Biochemist: Which surface does this nanobody cover on the DUF4443 domain-containing protein from a Candidatus Bathyarchaeota archaeon?

The target: MDPLSILKEIAGKVAPGRHPAYTEAHALMLLETIGSGIRIGRQQLSRELELGEGTIRTLVRRMKAIGLVETSRAGMSLTGDGMTFLETLGDLTWGCDLTAIPITVGSLNHAVLVRGAAPKVKCGLEQRDIAIIAGASGATTLVLDDQGLRMPGMETPIVESVHSLIIGKLGPRPGDVIIIGSSDDQILAEIAAKSAALKLLGN

The starting nanobody: QVQLVESGGGLVRTGGSLRLSCAASGSISRPYFMKWYRQAPGLQREWIATINKFGDPYYASSVEGRFTGSRENEETVYLYLNNLEPEDTAVYYCEVQGGFGRSSYWGQGTQVTVSS

Predicted starting complex, target first:
């Protein structure tokens, strides 16, 4: 089962007429957070992801049911399959927080790289719309080609200081896409960027 | 928990060369990026090189052409410092962004001193 299908399985279907309390990006971030700590508890996850403990319980139950997470008296950790899941997805997409930069629409930023996704990008509005639906201020989309990092449809590369920051932080190759989610809430900036990235990866 | 150790610093004359190493150890997922920074006395920490998860190196313009980064394996990277100048005097740090992108680890640094 591919990583995107697994995330859809964990997040579950949204009932008609309901807005979910969590998304595939929340499920991904939960798995990443469990994998980054040596035995982490539900209360810590709730604080770090800004999700209710009931929501955490539901997501963890689903992750355990498909064999990605295990629990003990000391807390939660990834299984071998959970580690493989994140490593497989991490070959296709990865991200980091960014400081404030002049090309984005918010004070707090999270950037996500999507490998080889340049042909899937049109004008960047899909990414912005996904970010706004997620509750963020918006998203900025960049494509790397042989002439540099640029916004879709723009001939002029972005300013050198931002280019150097992104190169140093994310290590993109020609054909890669960078999506920068922006908000006055760092978790929302990350959710926005990852939601847009997961949608783009699945296109 | 990730443990990072930088080594290879020392005193060298202008025009000299050094090889720095950064080794990550512990029970971790493979690092996504290993990065080099330096901090001269009284200045802010400066990014100088990144070795991405594929082994591709990227350099700050201040060191490009003189410094060369390489990955020995998933846990160890090198930084070759050539044609050193007194302005290169700094503590050199490595950083690993690992833990599936949610953790950043730093070493304690290694001193490089370039004398005239």
């Amino acid at each position: 089962m591919d990583p995107l299908s697994i995330l859809k399985e964990i997040a579950g279907k949204v009932a008609p007429g309901r807005h979910p309390a969590y998304t595939e990006a929340h499920a991904l971030m939960l798995l990443e957070t469990i994998g980054s700590g040596i035995r982490i508890g539900r209360q810590q996850l709730s604080r770090e992801l800004e999700l209710g403990e009931g929501t955490i319980r539901t997501l963890v139950r689903r992750m355990k049911a498909i064999g990605l997470v295990e629990t003990s008296r000391a807390g939660m950790s990834l299984t071998g399959d959970g580690m493989t899941f994140l490593e497989t997805l991490g070959d296709l997409t990865w991200g980091c927080d960014l400081t404030a930069i002049p090309i984005t629409v918010g004070s707090l930023n999270h950037a996500v790289l999507v490998r080889g996704a340049a042909p899937k990008v049109k004008c960047g509005l899909e990414q912005r719309d996904i970010a706004i639906i997620a509750g963020a201020s918006g998203a900025t989309t960049l494509v790397l080609d042989d002439q540099g990092l640029r916004m879709p449809g723009m001939e002029t590369p972005i300013v050198e200081s931002v280019h150097s920051l992104i190169i140093g932080k994310l290590g993109p190759r020609p054909g890669d896409v960078i999506i920068i989610g922006s908000s006055d809430d760092q978790i929302l900036a990350e959710i926005a960027a990852k939601s847009a990235a997961l949608k783009l990866l699945g296109n | 928990q990730v443990q990072l150790v930088e080594s290879g610093g020392g005193l060298v004359r202008t025009g000299g060369s050094l090889r720095l190493s950064c080794a990550a150890s512990g029970s971790i997922s493979r690092p996504y990026f290993m990065k080099w920074y330096r901090q001269a006395p009284g200045l802010q920490r400066e990014w100088i090189a990144t070795i991405n998860k594929f082994g591709d190196p990227y350099y700050a313009s201040s060191v490009e052409g003189r410094f060369t980064g390489s990955r020995e394996n998933e846990e160890t990277v090198y930084l070759y410092l050539n044609n050193l100048e007194p302005e290169d005097t700094a503590v050199y740090y490595c950083e690993v962004q690992g833990g599936f992108g949610r953790s950043s680890y730093w070493g304690q640094g290694t001193q490089v001193t370039v004398s005239s």

Structural biologist: A largely helical surface around the target's Trp94 strand. CDR3 lies near target Glu32 and Glu190, CDR2 meets the Gly171 to Arg173 loop, and CDR1 reaches Asp91 and Leu170. Numbering is sequential along each chain, without an antibody scheme. All structures and effects here are computed, not measured experimentally.

Biochemist: Is the S29F, F33L, F54Y mutant a poorer binder than the start?

Structural biologist: No, it is predicted to be better, and becomes the baseline. In CDR2, Tyr54 adds a hydrogen bond to target Arg115, which may help. In CDR1, Leu33 keeps the packing against target Trp94 and Leu170, while Phe29 only grazes the surface.

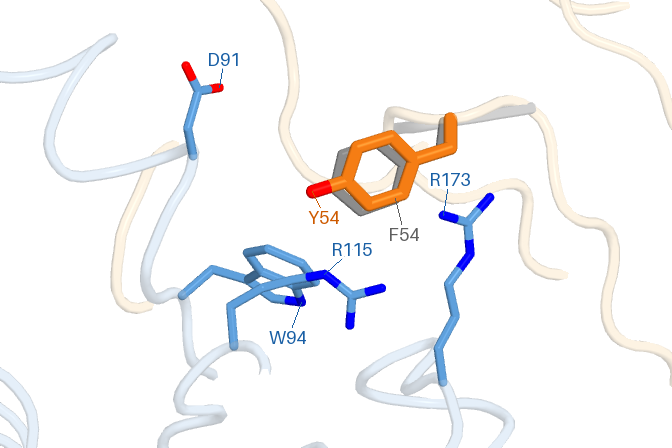
F54Y near target Trp94, Arg115 and Arg173, with the old side chain gray, the new orange and target residues blue. The close-ups each come from a single predicted structure, whose polar contacts are dashed; the discussion ignores those that don't recur across predictions.

Biochemist: Is L33K, R102I, Y105L going to bind worse?

Structural biologist: Yes, far worse in the prediction, with no reliable placement. Binder Arg102 gives up the charge that pairs with target Glu190, and Lys33 puts a charge where leucine meets target Leu170. Either could be costly.

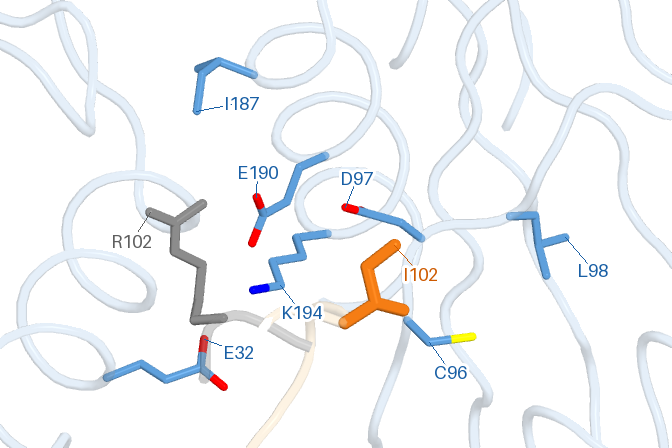
R102I overlaid on the baseline pose, near target Glu32, Glu190 and Lys194.

Biochemist: After S27F, R30N and D56R, does it bind more or less avidly?

Structural biologist: Far less avidly, the model suggests, and its position is uncertain. In the baseline, binder Arg30 pairs with target Glu87 and Asp91, and binder Asp56 with target Arg173. Removing one charge and reversing the other probably spoils that match.

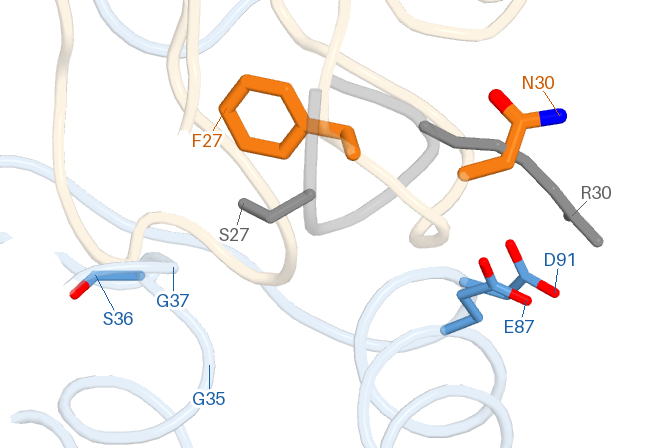
R30N and S27F overlaid on the baseline pose, near target Gly35, Glu87 and Asp91.

Biochemist: Would I28Y, N52W and G101S disrupt binding?

Structural biologist: Yes, predicted binding weakens. Binder Trp52 and Ser101 lose their predecessors' hydrogen bonds to the target backbone at Gly171 and Gly95. New packing and a serine bond to target Lys194 apparently cannot compensate.

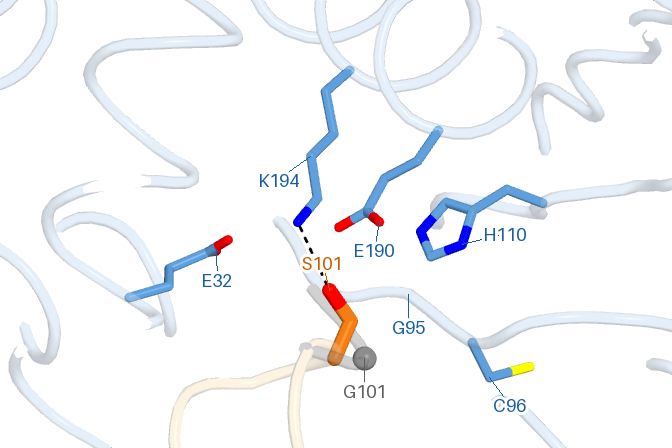
G101S beside target Gly95 and Lys194.

Biochemist: Is binding preserved with Y58F and G99I?

Structural biologist: Preserved and improved, by prediction, so both carry forward. In CDR3, Ile99 rests against target Leu89, Gly90 and Trp94 and bonds backbone to backbone with Gly95, whereas glycine makes little contact. That may outweigh the hydrogen bonds lost by binder Phe58, whose ring still covers target Ile167 and Gly171.

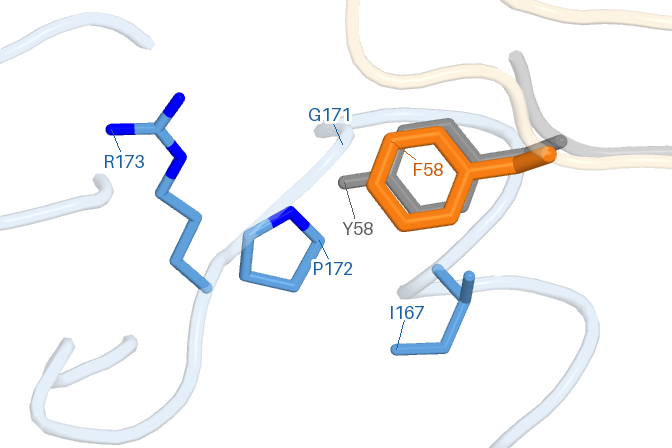
Y58F beside target Ile167, Gly171 and Pro172.

Biochemist: Would I28P, F100L and S103L be a gain or a loss?

Structural biologist: Neither, as computed, so the baseline stays. Binder Leu100 trades phenylalanine's packing against target Trp94 and Val112 for Leu89, Gly90 and a backbone bond to Gly95. Binder Pro28 reaches target Met83, and Leu103 stays against target Ser36.

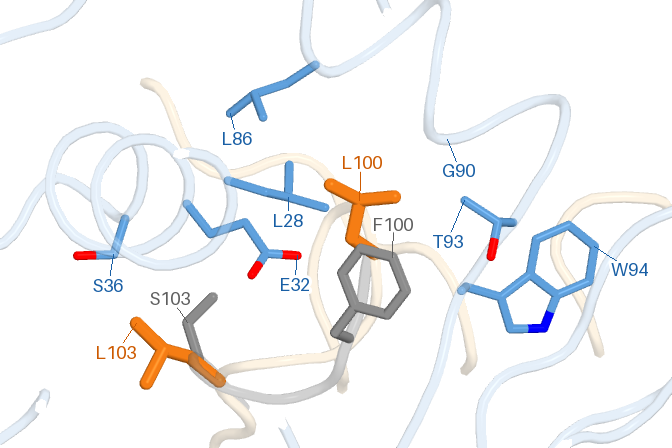
F100L and S103L near target Leu28, Glu32, Ser36 and Trp94.

Biochemist: Is the L33Y, R102T mutant a poorer binder?

Structural biologist: Yes, it is predicted to be far poorer, without a dependable pose. Threonine cannot reproduce binder Arg102's salt bridge to target Glu190, and tyrosine brings a polar hydroxyl toward target Leu170. Their effects cannot be separated.

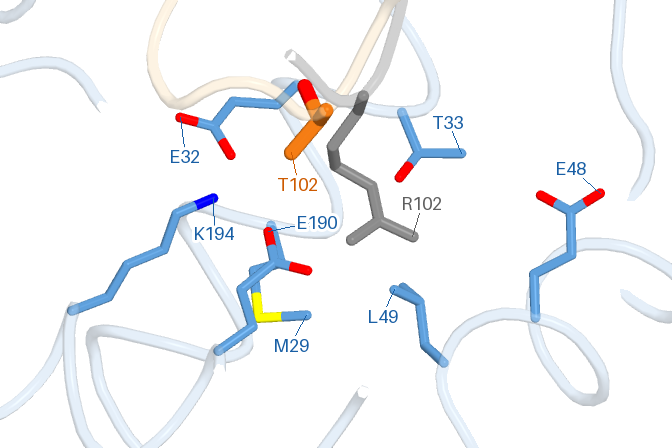
R102T near target Glu32, Thr33 and Glu190.

Biochemist: Is P57V, G98Y, F100L going to bind worse?

Structural biologist: No, better in the model, and it becomes the baseline. Binder Val57 and Tyr98 make no lasting contact, while Leu100 again bonds to target Gly95. Binder Phe29 now settles against target Gly35, Met83 and Glu87, so the loops may be rearranging favorably.

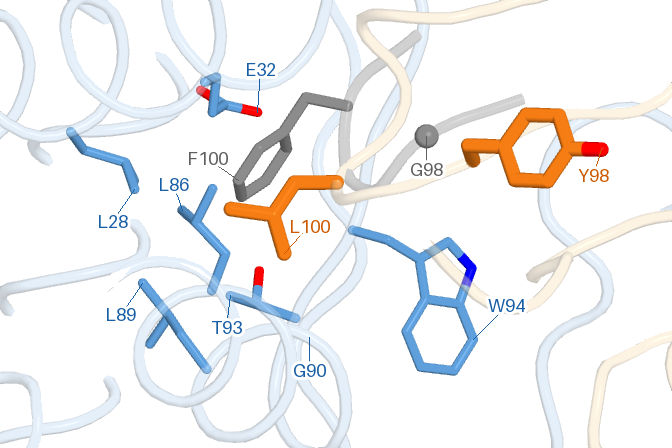
F100L and G98Y with target Leu28, Leu89, Gly90 and Thr93.

Biochemist: After F29Q, K35Y and L100I, is binding more or less avid?

Structural biologist: Much less avid, by prediction. Binder Gln29 abandons the hydrophobic patch of target Leu78, Met83 and Leu86. Binder Ile100 shifts toward that patch, losing the bond to target Gly95. Both may hurt, while binder Tyr35 keeps lysine's contacts with target Lys169.

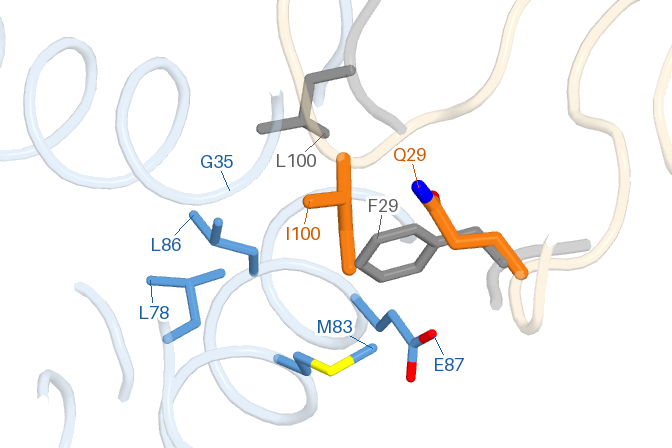
L100I and F29Q near target Leu78, Met83 and Leu86, with the old binder overlaid on the new pose.

Biochemist: Would F29V, K35Y and Y54S disrupt binding?

Structural biologist: Yes, weaker binding is expected. Binder Val29 reaches only Met83 of that target patch, and Ser54 loses the hydrogen bond to target Arg115 and most contact with Arg173. Both seem too short to replace the rings.

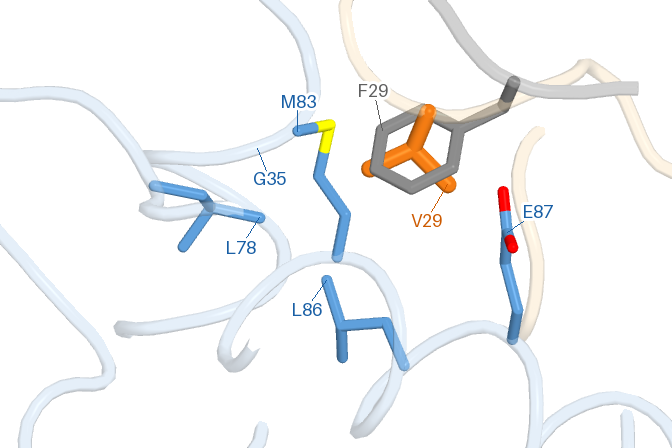
F29V facing target Leu78, Met83 and Leu86.

Biochemist: Is binding preserved with M34F and L100S?

Structural biologist: Yes, essentially preserved in the prediction, and the baseline stands. Binder position 34 has no consistent target contact either way. Ser100 gives up leucine's packing and the bond to target Gly95, so the contacts don't explain this tolerance.

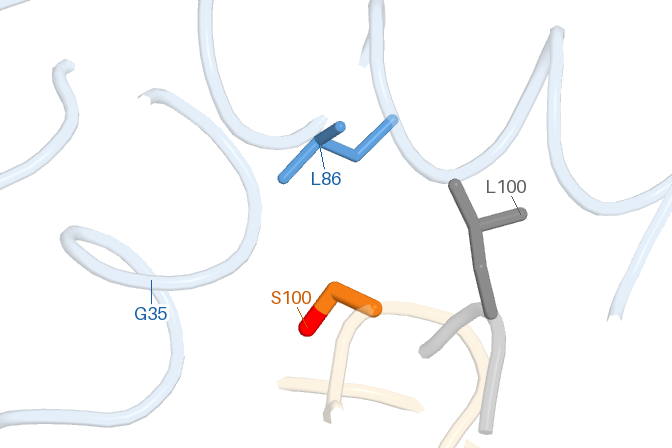
L100S near target Gly35 and Leu86, with the old binder overlaid on the new pose.

Biochemist: Would D56M, F58L and L100N be a gain or a loss?

Structural biologist: A large predicted loss. Binder Met56 touches target Arg173 but cannot form a salt bridge, and neighboring binder Asn52 and Tyr54 lose hydrogen bonds. Leu58 keeps its partners, while Asn100 retreats to target Glu32. Since position 100 appears to tolerate serine, I suspect the CDR2 changes.

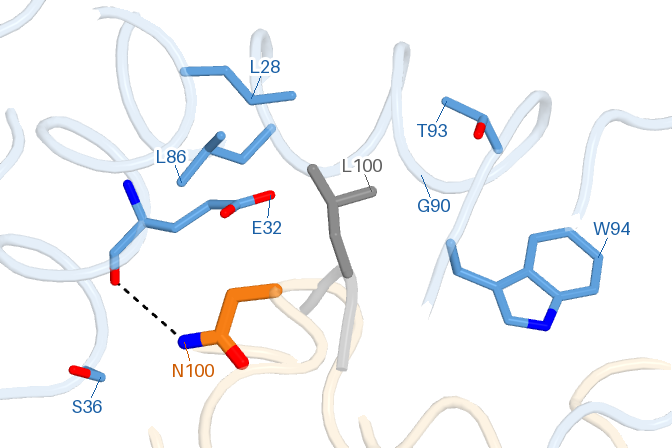
L100N near target Leu28, Glu32 and Thr93.

Biochemist: Is the Y32G, L33R, R102K mutant a poorer binder?

Structural biologist: Yes, far poorer as modelled, with no trustworthy pose. Glycine removes the binder ring lying against target Gly90 and Trp94, and arginine introduces charge by target Leu170. Binder Lys102 stays positive, but that is insufficient in this combination.

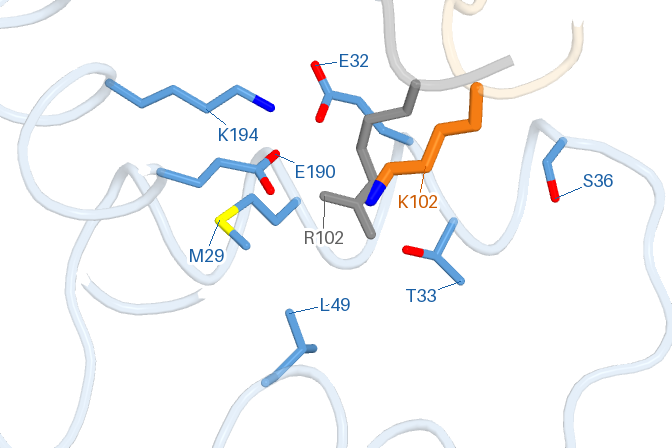
R102K near target Glu32, Glu190 and Lys194.

Biochemist: Is F29Y, Y32R, R102F going to bind worse?

Structural biologist: Yes, far worse by prediction. Binder Phe102 loses the salt bridge to target Glu190 and only brushes Glu32, plausibly because a nonpolar ring suits those acids poorly. Binder Tyr29 and Arg32 also pack less extensively than their predecessors.

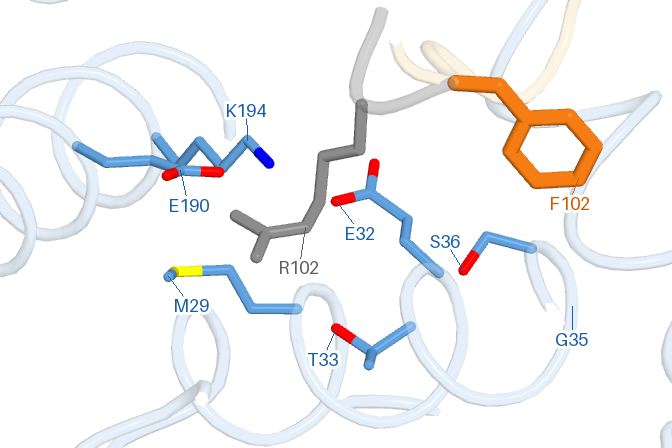
R102F near target Glu32, Ser36 and Glu190.

Biochemist: After F29N, Y32F and Y54D, does it bind more or less avidly?

Structural biologist: Less avidly, the model suggests. Binder Asn29 swaps hydrophobic packing for a hydrogen bond to target Gly35, and Phe32 lacks the hydroxyl for bonding to the target backbone. Binder Asp54 gains a salt bridge to target Arg115, seemingly too little compensation.

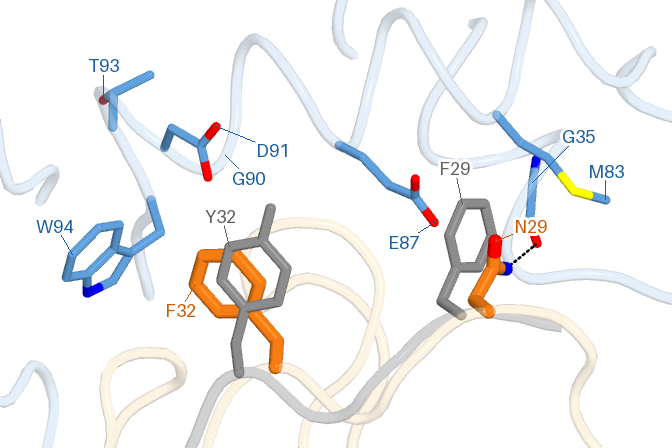
Y32F and F29N near target Gly35, Met83, Gly90 and Trp94.

Biochemist: Would I28P, Q97G and S103L disrupt binding?

Structural biologist: No, they enhance predicted binding and join the baseline. Binder Leu103 presses against target Ser36, which serine only skims, and Pro28 keeps contact with target Met83. Gly97 loses glutamine's bond to target Gly95, but may let CDR3 settle differently. No mutation is isolated here, so the credit is uncertain.

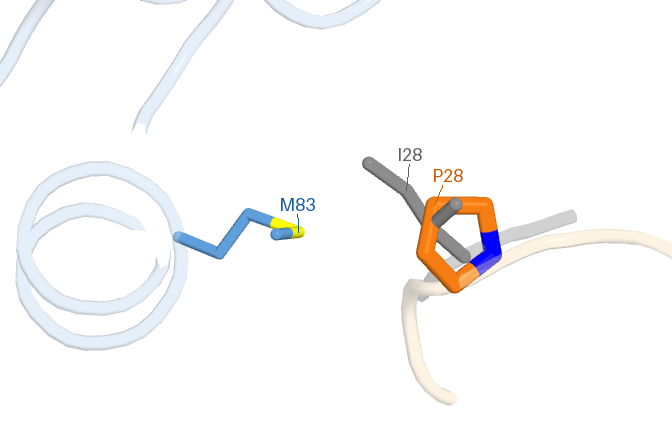
I28P beside target Met83.

Biochemist: Is binding preserved with R30K, K53H and L100N?

Structural biologist: No, it is predicted to fall. Binder His53 loses the salt bridge to target Asp91, and Lys30 pairs with that acid instead of target Glu87. Binder Asn100 keeps the backbone bond to target Gly95 but leaves Leu86 and Leu89. Lost charge pairing and packing may both contribute.

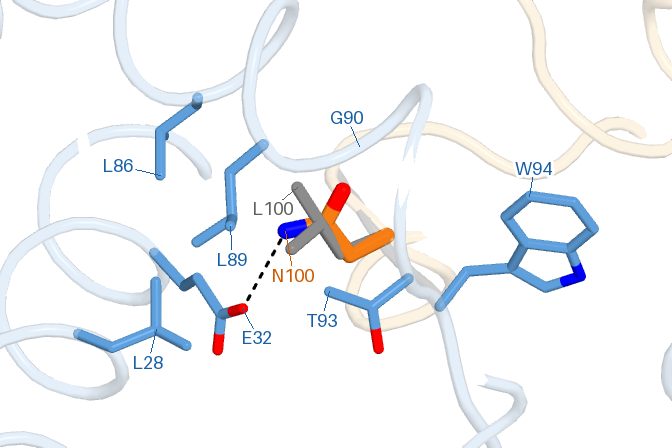
L100N near target Glu32, Leu86, Leu89 and Trp94.

Biochemist: Which design comes out best?

Structural biologist: The baseline carrying I28P, S29F, F33L, F54Y, P57V, Y58F, Q97G, G98Y, G99I, F100L and S103L. It is predicted to bind far better than the start, with a confidently modelled interface.

Its sequence: QVQLVESGGGLVRTGGSLRLSCAASGSPFRPYLMKWYRQAPGLQREWIATINKYGDVFYASSVEGRFTGSRENEETVYLYLNNLEPEDTAVYYCEVGYILGRLSYWGQGTQVTVSS

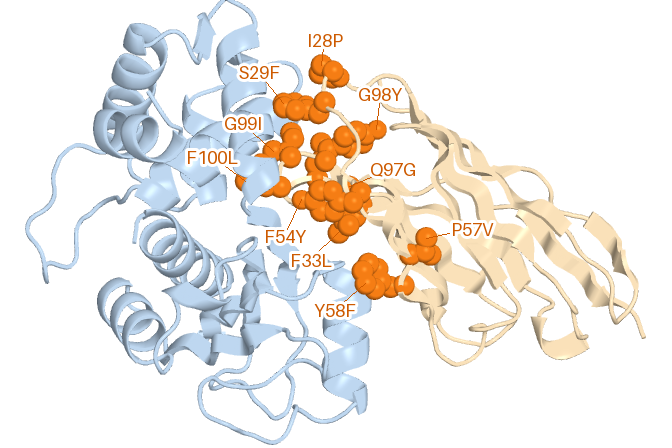
The final complex, with the target pale blue, the binder pale orange and side chains that differ from the start as orange spheres.

Biochemist: So what does this target want from a binder?

Structural biologist: The predictions favor hydrophobic packing supported by matched charges, though the grouped mutations make each preference an inference. For charge, they favor binder Arg102 by target Glu32 and Glu190, Asp56 by target Arg173, and Arg30 and Lys53 by target Glu87 and Asp91.

For packing, they favor binder Phe29 on the target's Met83 patch, Tyr32 on target Trp94, Leu33 on target Leu170, and rings at 54 and 58 around the target loop to which binder Asn52 hydrogen-bonds. Aliphatic side chains suit binder positions 99, 100 and 103, although 100 also accepts serine.

They argue against replacing binder Arg102 or Asp56, putting charged or polar groups at 33, or exchanging the rings at 29, 32 and 54 for small or charged side chains.